Antibody Fv variants against a Frondihabitans STAS domain-containing protein

Target, the STAS domain-containing protein from Frondihabitans: MFTITLPPLLQSPSEGRVLAEALPDEGAAHVEIDASLNALADHGFVDELLDELLARGLEVLVVDGAHPDLRGTFASAASARDFGEIWFATDSAA

Starting Fv, numbered sequentially along each chain: VH: QITLKESGPTLVKPTQTLTLTCTVSGFSLTKYSVNWIRQPPGKALEWLGVIFRKGSTTYNAAFMSRLTITKDNSKNQVVLTMNNMDPVDTATYYCARLTDNLDSSEYKYWGQGTLVTVSS VL: DIQMTQSPSSLSASVGDRVTITCKASQDIFDYLAWYQQKPGKAPKLLIYDATTRQTGVPDRFSGSGYGTDFTFTISSLQPEDIATYFCQQAYDFGATFGQGTKLEIK

Backbone model:
């Protein structure tokens, strides 16, 4: 499982894609998003991140530490892509 | 109509392996995950694990060393295997499916449950 | 793990009584709280989600309130068919954690 840590401030849509592109192609099936730094992300950032992860074979996404607003943004983006294998957590342990 | 039904042995000896089957109807295992949850007599429910639509799994850390969940999409079956059973594992075992709300973990659809007794 | 502490563990009430059960989370779970009814030998039935929203088909005598860490479940006028164990569940951390339950009996 690979972890992407969201930065706490300003996030453009292209940053979402760049974060996903840093992962190995083969290893992208199980991905954790560490959102514990109170990340503020617009829907465009989440859309690009999720699109690239899905293109790399994402099967399960764990979103750790997201405030409800960001959690809702991830859930909305996942629903729009018919991706129901999203998991929200508050502990760093899987 | 969405249904889940657990089947398997009701009595297991300590150290033996438990195998339970969840048979689903009214939805496709290629579209929805299935969870296993147990309830020891008179105690709280405990989440055991989930198998996702593509076959990936996640387990409760307390059980992951002896727990395996598999499925056969064409037979509408999800299988729980738990090794090295102990009397403390005596519980009613449920398979369950989450609601359609992706940002929370409410369980709307449950099997009837099967009681598994582990005794020497 | 998010721990759920339920109170009381059991209670007796008469038909028509107002029944109140409380649940406390070990950390902020916002409104991600569910209430279930479980009758003997049966699977749990989801009654309330998002702390206050009744599931479709659930009678309006069942209600929930709370936010953050402290939550309340109320039956406004107890009916004979309401004999069951009731328990809360945090729905914020997936895998979920369940309260130990409150056994409700009729006097």
């Amino acid at each position: 499982m690979f972890t992407i840590t969201l930065p706490p401030l300003l996030q453009s849509p292209s940053e979402g894609r760049v974060l996903a592109e840093a992962l190995p192609d083969e290893g992208a099936a199980h991905v954790e998003i560490d959102a514990s730094l109170n990340a503020l992300a617009d829907h465009g950032f989440v859309d690009e991140l999720l699109d690239e992860l899905l293109a790399r074979g994402l099967e399960v996404l764990v979103v750790d530490g997201a405030h409800p607003d960001l959690r809702g943004t991830f859930a909305s983006a996942a629903s729009a892509r018919d991706f129901g294998e999203i998991w929200f957590a508050t502990d760093s342990a899987a | 109509q969405i249904t889940l039904k657990e089947s398997g042995p009701t009595l297991v000896k300590p150290t033996q392996t438990l195998t339970l089957t969840c048979t689903v109807s009214g939805f496709s295992l290629t579209k929805y995950s299935v969870n296993w949850i147990r309830q020891p007599p008179g105690k709280a429910l405990e989440w055991l694990g989930v198998i996702f639509r593509k076959g990936s799994t996640t387990y409760n850390a307390a059980f992951m060393s002896r727990l395996t969940i598999t499925k056969d999409n064409s037979k509408n079956q999800v299988v729980l295997t738990m090794n090295n059973m102990d009397p403390v594992d005596t519980a009613t075992y449920y398979c369950a499916r989450l609601t359609d709300n992706l940002d929370s973990s409410e369980y709307k659809y449950w099997g009837q449950g099967t009681l598994v007794t582990v005794s020497s | 793990d998010i721990q759920m502490t339920q109170s009381p563990s059991s209670l007796s009430a008469s038909v028509g009584d107002r029944v109140t059960i409380t649940c406390k989370a070990s950390q902020d779970i916002f409104d991600y709280l569910a209430w279930y009814q479980q009758k003997p030998g049966k699977a749990p039935k989801l009654l309330i989600y998002d702390a206050t929203t009744r599931q479709t088909g659930v009678p309006d005598r069942f209600s929930g309130s709370g936010y953050g860490t402290d939550f309340t479940f109320t039956i406004s006028s107890l009916q004979p068919e309401d004999i069951a164990t009731y328990f809360c569940q945090q729905a914020y951390d997936f895998g979920a954690t369940f309260g130990q339950g409150t056994k409700l009996e009729i006097k």

Nothing was measured in the lab: the structures were predicted, and each effect was judged from the computed interface.

1. The light-chain change p.Asp93Tyr replaced a CDR-L3 aspartate that lay against target Ala89 and hydrogen-bonded to the backbone of target Thr90. The mutant ranked far lower than the starting design, which remained the reference. No reliable binding arrangement emerged, perhaps because a bulky ring could not reproduce the short polar contact.

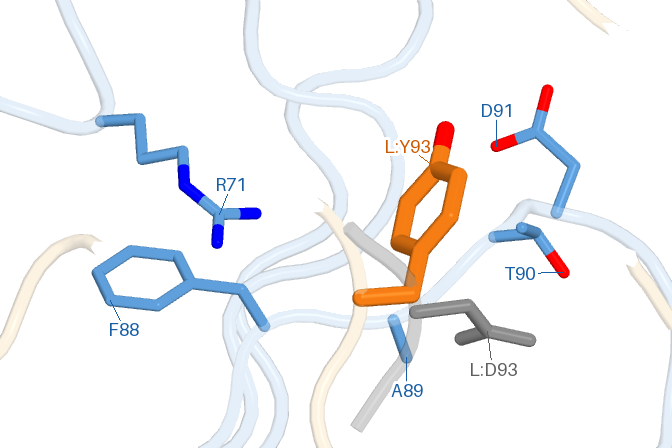
Light-chain p.Asp93Tyr, with the old side chain in gray, the new one in orange, and target Arg71, Phe88, Ala89, Thr90 and Asp91 in blue. Only one of the repeated predictions is pictured each time, with dashes for its possible hydrogen bonds; some don't hold up in repeat predictions, and the text doesn't count them.

2. In CDR-H2, heavy-chain p.Ser56Ala removed a hydroxyl that hydrogen-bonded to target Glu59. Predicted affinity was about the same, and the reference was kept. The alanine only grazed target His30 and Val60, so the hydrogen bond had probably contributed little.

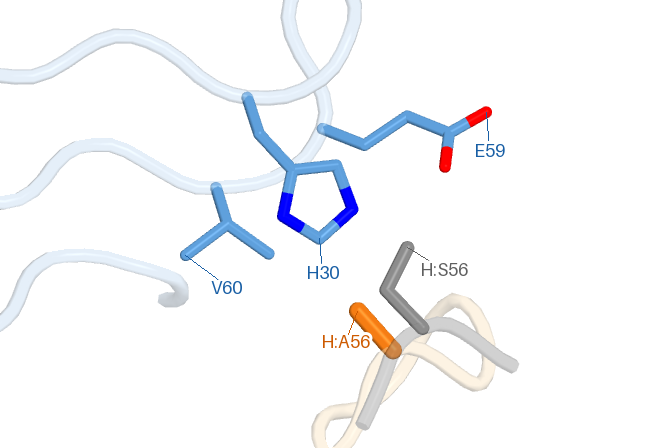
Heavy-chain p.Ser56Ala with target His30, Glu59 and Val60.

3. Light-chain p.Tyr92Arg altered a CDR-L3 residue that touched target Arg71 and Thr90, hydrogen-bonding through its hydroxyl to the target Ala66 backbone and through its own backbone to Arg71. The calculation strongly disfavored the mutant. The complex could not be modelled with confidence, though a positive charge beside target Arg71 was a plausible cause.

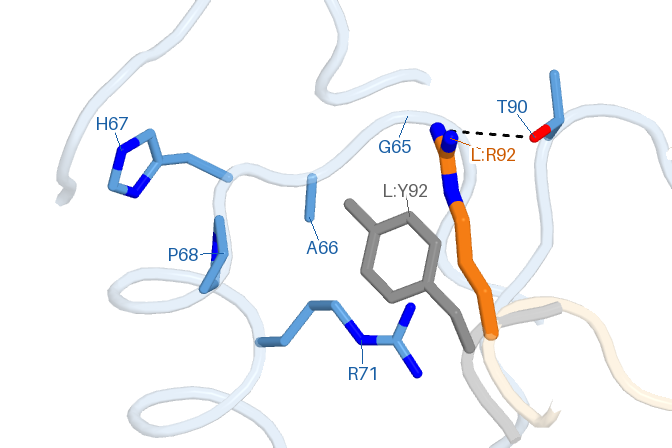
Light-chain p.Tyr92Arg near target Ala66, His67, Pro68, Arg71 and Thr90.

4. The pair heavy-chain p.Leu102Val / light-chain p.Tyr92Phe shortened a CDR-H3 leucine nestled among target Ala78, Ser79, Gly84 and Ile86, and removed the hydroxyl that reached target Ala66. This mutant was predicted to bind more weakly than the reference. Its placement was uncertain; valine may have underfilled the leucine's site, but the effects of the two changes could not be separated.

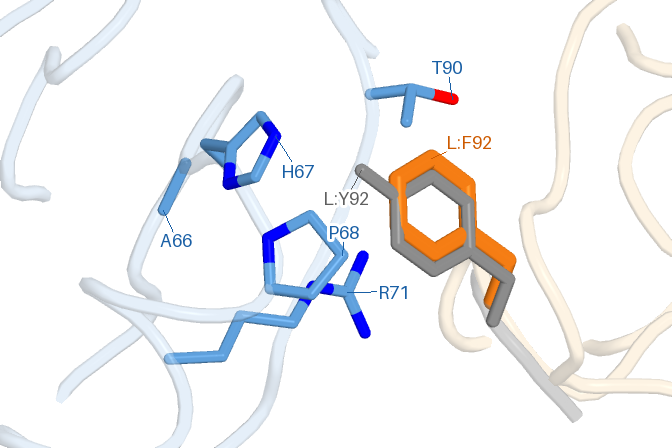
Light-chain p.Tyr92Phe with target Ala66, His67, Pro68, Arg71 and Thr90.

5. Heavy-chain p.Arg53Tyr replaced a CDR-H2 arginine that rested against target Asp82 and Glu85, with hydrogen bonds to the Asp82 backbone and from its own backbone to Glu85. Predicted affinity was much lower. There was no dependable structure to inspect, but losing a positive charge beside two acidic residues was a likely reason.

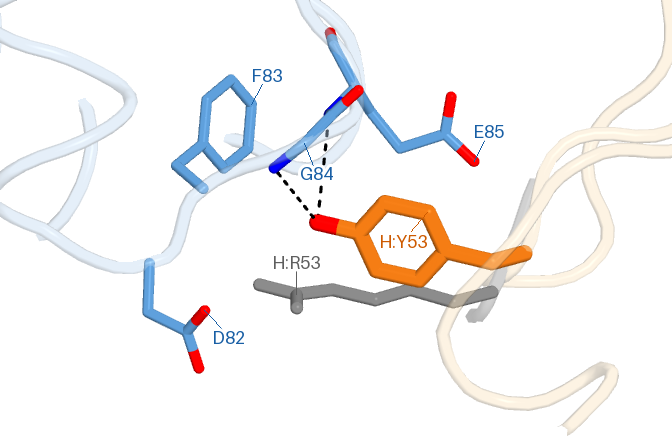
Heavy-chain p.Arg53Tyr beside target Asp82, Phe83, Gly84 and Glu85.

6. Heavy-chain p.Asp100Asn neutralized a CDR-H3 aspartate that had no consistent contact with the target. The change was predicted to weaken binding greatly, and the Fv could no longer be placed confidently. Target contacts did not explain this; the charge may have helped to hold the loop in shape.

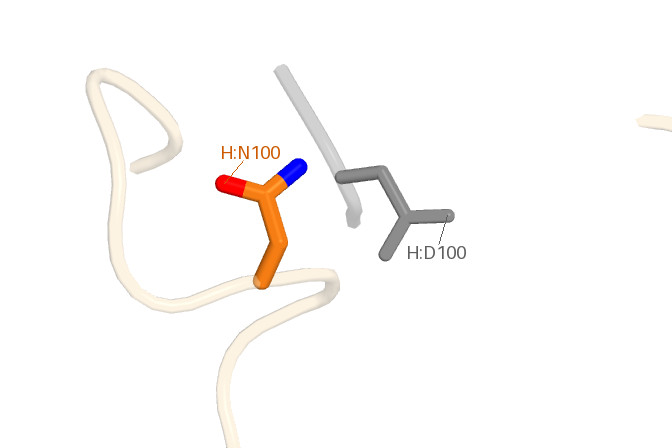
Heavy-chain p.Asp100Asn, with no target residue near enough to be drawn.

7. Heavy-chain p.Val50Asn put a polar amide in place of a CDR-H2 valine that touched target Trp87. The mutant ranked higher and became the reference. The asparagine made no lasting target contact, and other contacts disappeared: heavy-chain Phe52 with target Val60, heavy-chain Arg53 packing against target Glu85, and the hydrogen bond from heavy-chain Ser56 to target Glu59. These losses left the gain unexplained.

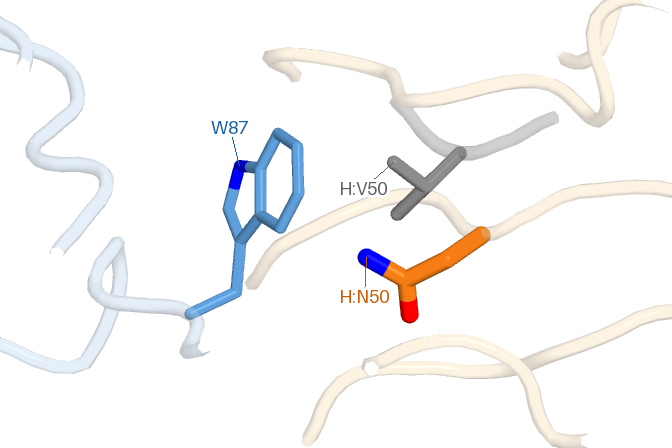
Heavy-chain p.Val50Asn and target Trp87.

8. Heavy-chain p.Arg53Asn shortened and neutralized the arginine, which now formed a salt bridge with target Asp82, touched Gly84 and hydrogen-bonded through its backbone to Glu85. The mutant was predicted to bind much more weakly than the new reference. The asparagine only brushed target Gly84 and Glu85, and the Fv shifted, with heavy-chain Ser33 engaging Glu85 in place of heavy-chain Lys54. Together with the tyrosine result, this suggested that the acidic patch called for a long, positively charged side chain.

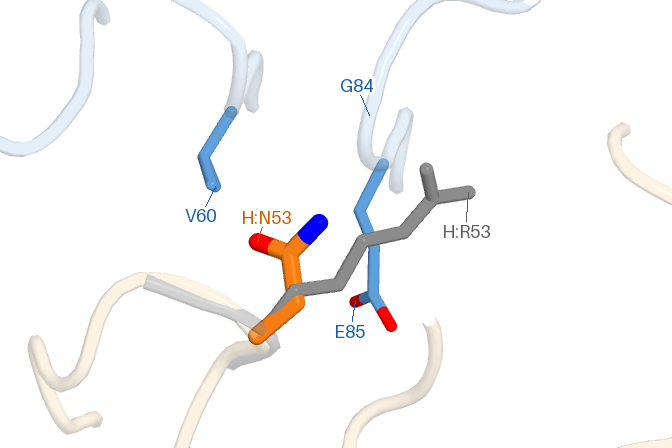
Heavy-chain p.Arg53Asn with target Val60, Gly84 and Glu85, the old binder superimposed on the new pose.

9. Light-chain p.Tyr92Gln exchanged the tyrosine that contacted target Ala66, Arg71 and Thr90 for a flexible, neutral amide. The ranking hardly moved, and tyrosine was retained. Glutamine kept the backbone hydrogen bond to Arg71 and the contact with Thr90, while light-chain Ala91 and Asp93 gained hydrogen bonds to those target residues, respectively. The ring and the Ala66 bond thus appeared dispensable here, possibly because the neighbors compensated.

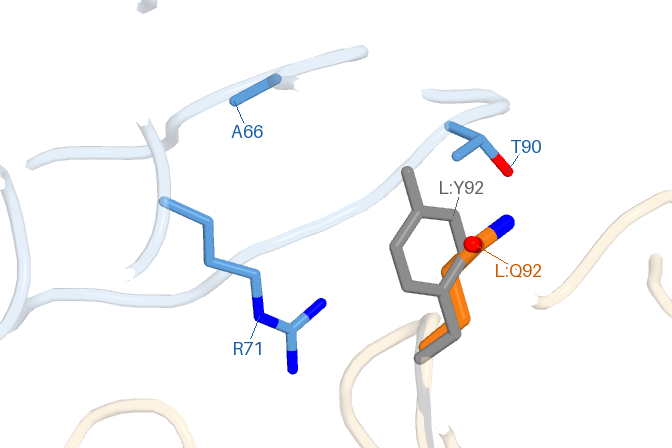
Light-chain p.Tyr92Gln among target Ala66, Arg71 and Thr90.

10. In CDR-H1, heavy-chain p.Ser33Asn enlarged a serine that had no stable target contact in the reference. The calculation favored the change, and it was carried forward. The asparagine itself just reached target Gly84, but heavy-chain Trp47 and Asn50 now met target Trp87 and heavy-chain Phe52 regained target Val60, while heavy-chain Asp103 lost target Phe88. The benefit was probably indirect, through closer seating around Trp87.

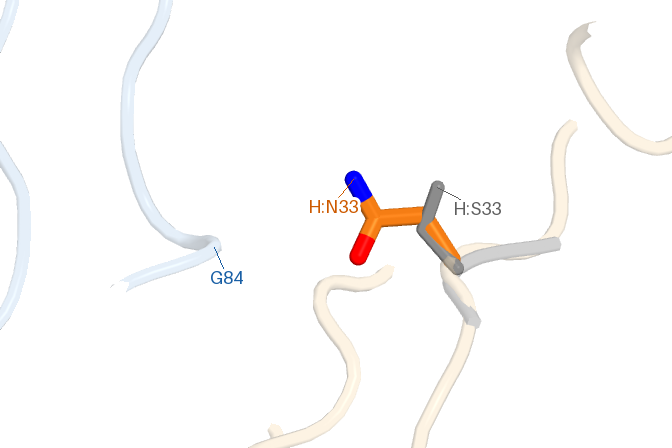
Heavy-chain p.Ser33Asn next to target Gly84.

11. Light-chain p.Phe30Trp enlarged a CDR-L1 ring that leaned on target His67 and Pro68. Predicted binding was essentially unchanged, so the reference stood. Tryptophan touched only Pro68, and its extra surface apparently offered nothing at this spot.

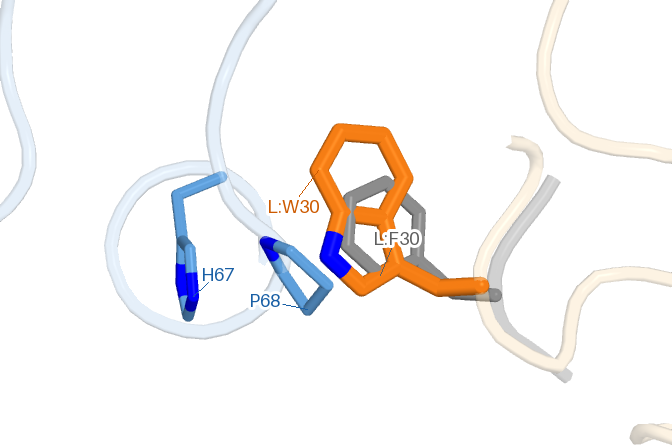
Light-chain p.Phe30Trp with target His67 and Pro68.

12. Heavy-chain p.Phe52Tyr added a hydroxyl to a CDR-H2 ring that lay across the target strand residues Val60, Glu85 and Trp87. The mutant ranked far below the reference. Tyrosine kept only the Glu85 contact, and heavy-chain Trp47 and Asn50 also came away from target Trp87. The hydroxyl probably lacked room or a polar partner in this closely fitted patch.

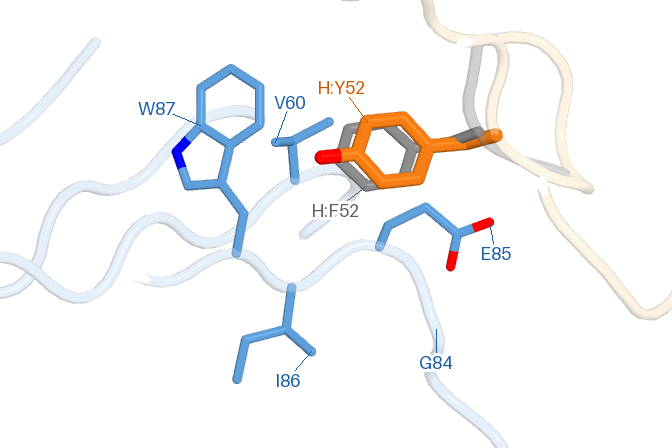
Heavy-chain p.Phe52Tyr with target Val60, Gly84, Glu85, Ile86 and Trp87.

13. Light-chain p.Tyr92Trp/p.Phe94Ile changed two CDR-L3 residues: the tyrosine at target Ala66, Arg71 and Thr90, and a phenylalanine that touched target Trp87 and Phe88 and shared a backbone-to-backbone hydrogen bond with the latter. Predicted affinity fell sharply. Both positions kept their backbone hydrogen bonds, but tryptophan now lay against Pro68 and Arg71, and isoleucine against Trp87 alone. Elsewhere, heavy-chain Arg53 lost a salt bridge to target Glu85, heavy-chain Leu102 lost target Ala78, and light-chain Tyr32 lost target Arg71. The altered shapes may have unsettled the wider interface, though neither change could be blamed alone.

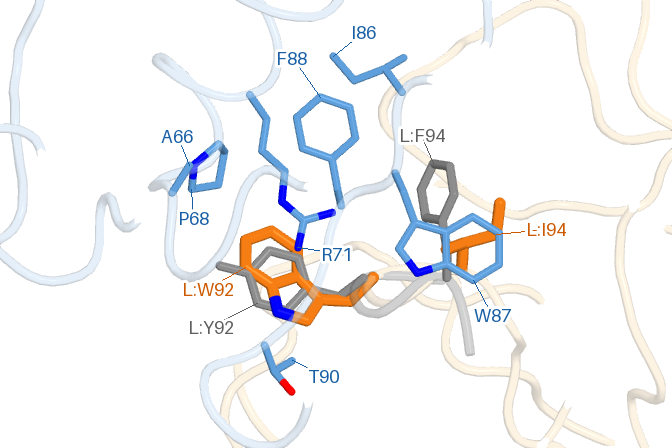
Light-chain p.Tyr92Trp/p.Phe94Ile near target Ala66, Pro68, Arg71, Trp87, Phe88 and Thr90.

14. Light-chain p.Tyr32Trp put a larger ring at a CDR-L1 position that contacted the target helix at Pro68 and Arg71. The change was predicted to weaken binding. Tryptophan kept both contacts, but light-chain Tyr92 no longer rested against Arg71, which hinted at crowding around that target side chain.

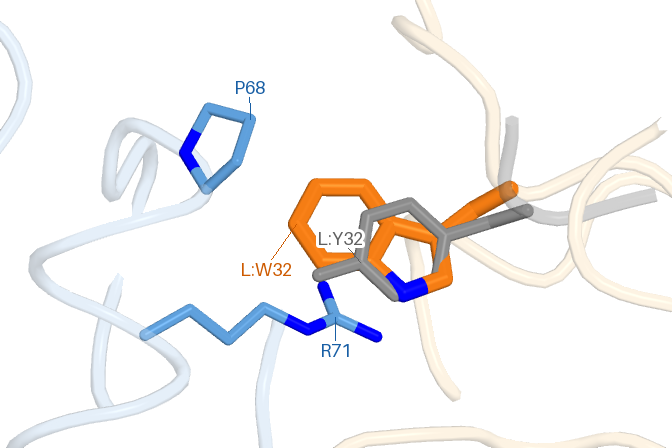
Light-chain p.Tyr32Trp beside target Pro68 and Arg71.

15. Light-chain p.Tyr92Pro replaced the tyrosine that hydrogen-bonded to target Ala66 and Arg71 and touched Thr90. The mutant was heavily disfavored by the calculation. Proline contacted target Trp87 instead, light-chain Asp93 lost contacts with target Thr90, and light-chain Asp1 came near the like-charged target Asp91. Proline's constrained backbone probably reshaped the loop, costing the backbone bond to Arg71 that glutamine had preserved.

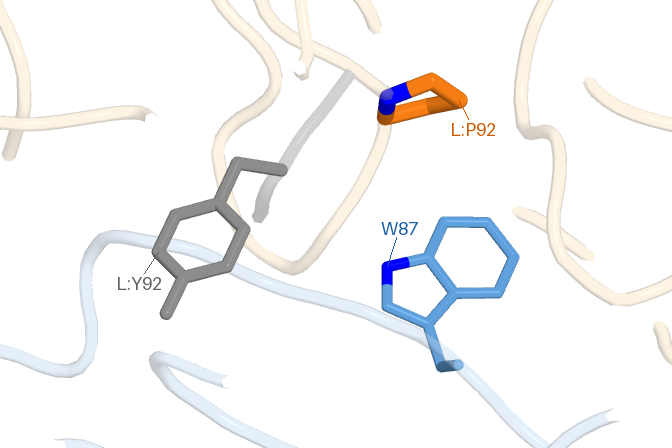
Light-chain p.Tyr92Pro and target Trp87, with the old binder overlaid on the new pose.

16. Heavy-chain p.Thr58Met / light-chain p.Phe94Ser lengthened a CDR-H2 residue that touched target Trp87 and shrank the CDR-L3 residue lying on target Trp87 and Phe88. The mutant was predicted to bind more tightly and became the reference. Methionine stayed against Trp87, while serine kept the phenylalanine's contacts and added a side-chain hydrogen bond to the Phe88 backbone. Heavy-chain Arg53 gave up some interactions with target Asp82 and Glu85 and settled against Gly84. The new bond to the target strand, methionine's longer nonpolar reach, or both could have helped; neither change was tested alone.

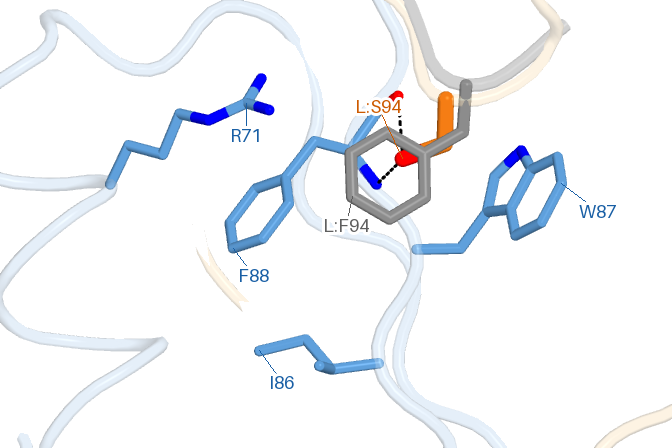
Light-chain p.Phe94Ser with target Arg71, Ile86, Trp87 and Phe88.

17. Light-chain p.Phe30Tyr added a hydroxyl to the ring beside target His67 and Pro68. The mutant ranked about level with the reference and was not adopted. Both contacts persisted, and, taken with the tryptophan result, this suggested that the site made little distinction among aromatic rings.

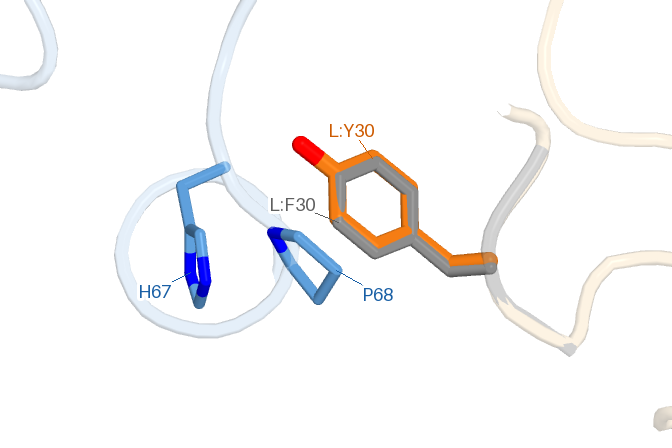
Light-chain p.Phe30Tyr next to target His67 and Pro68.

18. Heavy-chain p.Lys54Met removed the charge from a CDR-H2 residue that lay along target Glu85 and hydrogen-bonded to it through the backbone. Predicted affinity stayed much the same, and lysine was kept. Methionine made both contacts, while heavy-chain Arg53 traded its contact with target Gly84 for further ones with Asp82. The backbone at this position seemed to matter more than the charge.

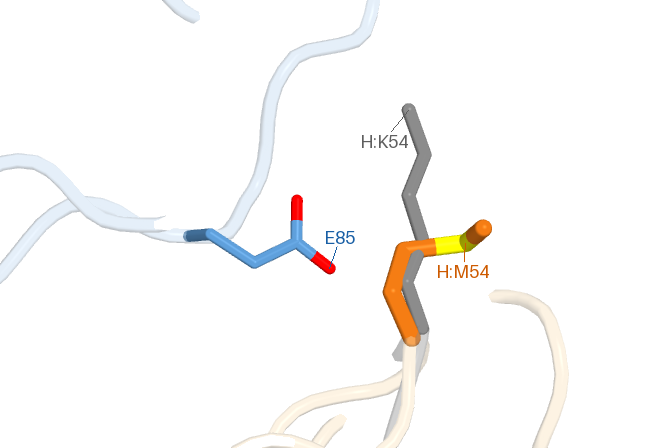
Heavy-chain p.Lys54Met and target Glu85.

The best design overall was mutant 16, which carried heavy-chain p.Ser33Asn/p.Val50Asn/p.Thr58Met and light-chain p.Phe94Ser. It ranked far higher than the starting design, and its interface was predicted with confidence.

Its sequence: VH: QITLKESGPTLVKPTQTLTLTCTVSGFSLTKYNVNWIRQPPGKALEWLGNIFRKGSTMYNAAFMSRLTITKDNSKNQVVLTMNNMDPVDTATYYCARLTDNLDSSEYKYWGQGTLVTVSS VL: DIQMTQSPSSLSASVGDRVTITCKASQDIFDYLAWYQQKPGKAPKLLIYDATTRQTGVPDRFSGSGYGTDFTFTISSLQPEDIATYFCQQAYDSGATFGQGTKLEIK

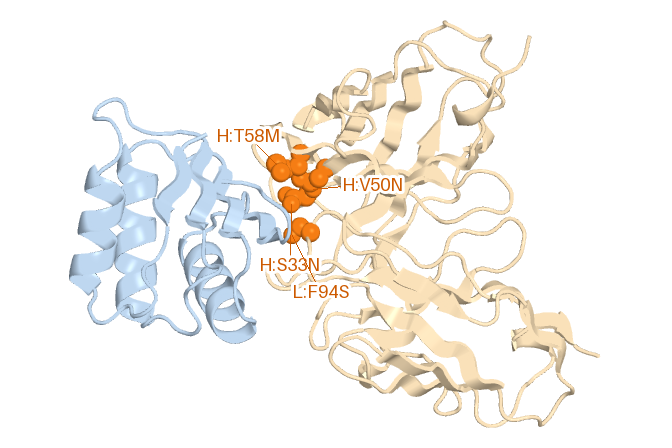
The whole final complex, with the target in pale blue, the binder in pale orange and the side chains that differ from the start as orange spheres.

The predictions favored a binder that enclosed target Trp87 and hydrogen-bonded to the backbone next to it. Heavy-chain Trp47, Asn50, Phe52 and Met58 surrounded that tryptophan, with phenylalanine strongly preferred to tyrosine at 52. Asparagine was favored at heavy-chain 33 and 50, although its direct contacts did not show why. Short polar side chains, light-chain Asp93 and Ser94, bonded to the target backbone at Thr90 and Phe88; the serine was supported only in combination with heavy-chain Met58.

At the target's acidic patch around Asp82 and Glu85, the calculation favored arginine at heavy-chain 53. In CDR-H3, heavy-chain Leu102 supplied a nonpolar side chain between the target helix and strand, and heavy-chain Asp103, which was never varied, formed a salt bridge with target Arg71. The light-chain aromatics Phe30, Tyr32 and Tyr92 covered the target from Ala66 to Arg71. Tyrosine or glutamine suited light-chain 92, each keeping the backbone hydrogen bond to Arg71.

The predictions argued against arginine or proline at light-chain 92, tyrosine at light-chain 93 and tryptophan at light-chain 32. They also disfavored neutralizing heavy-chain Arg53 or Asp100, even though the latter made no steady contact with the target. Light-chain 30 and heavy-chain 54 and 56 tolerated the changes tried and appeared to leave the most freedom.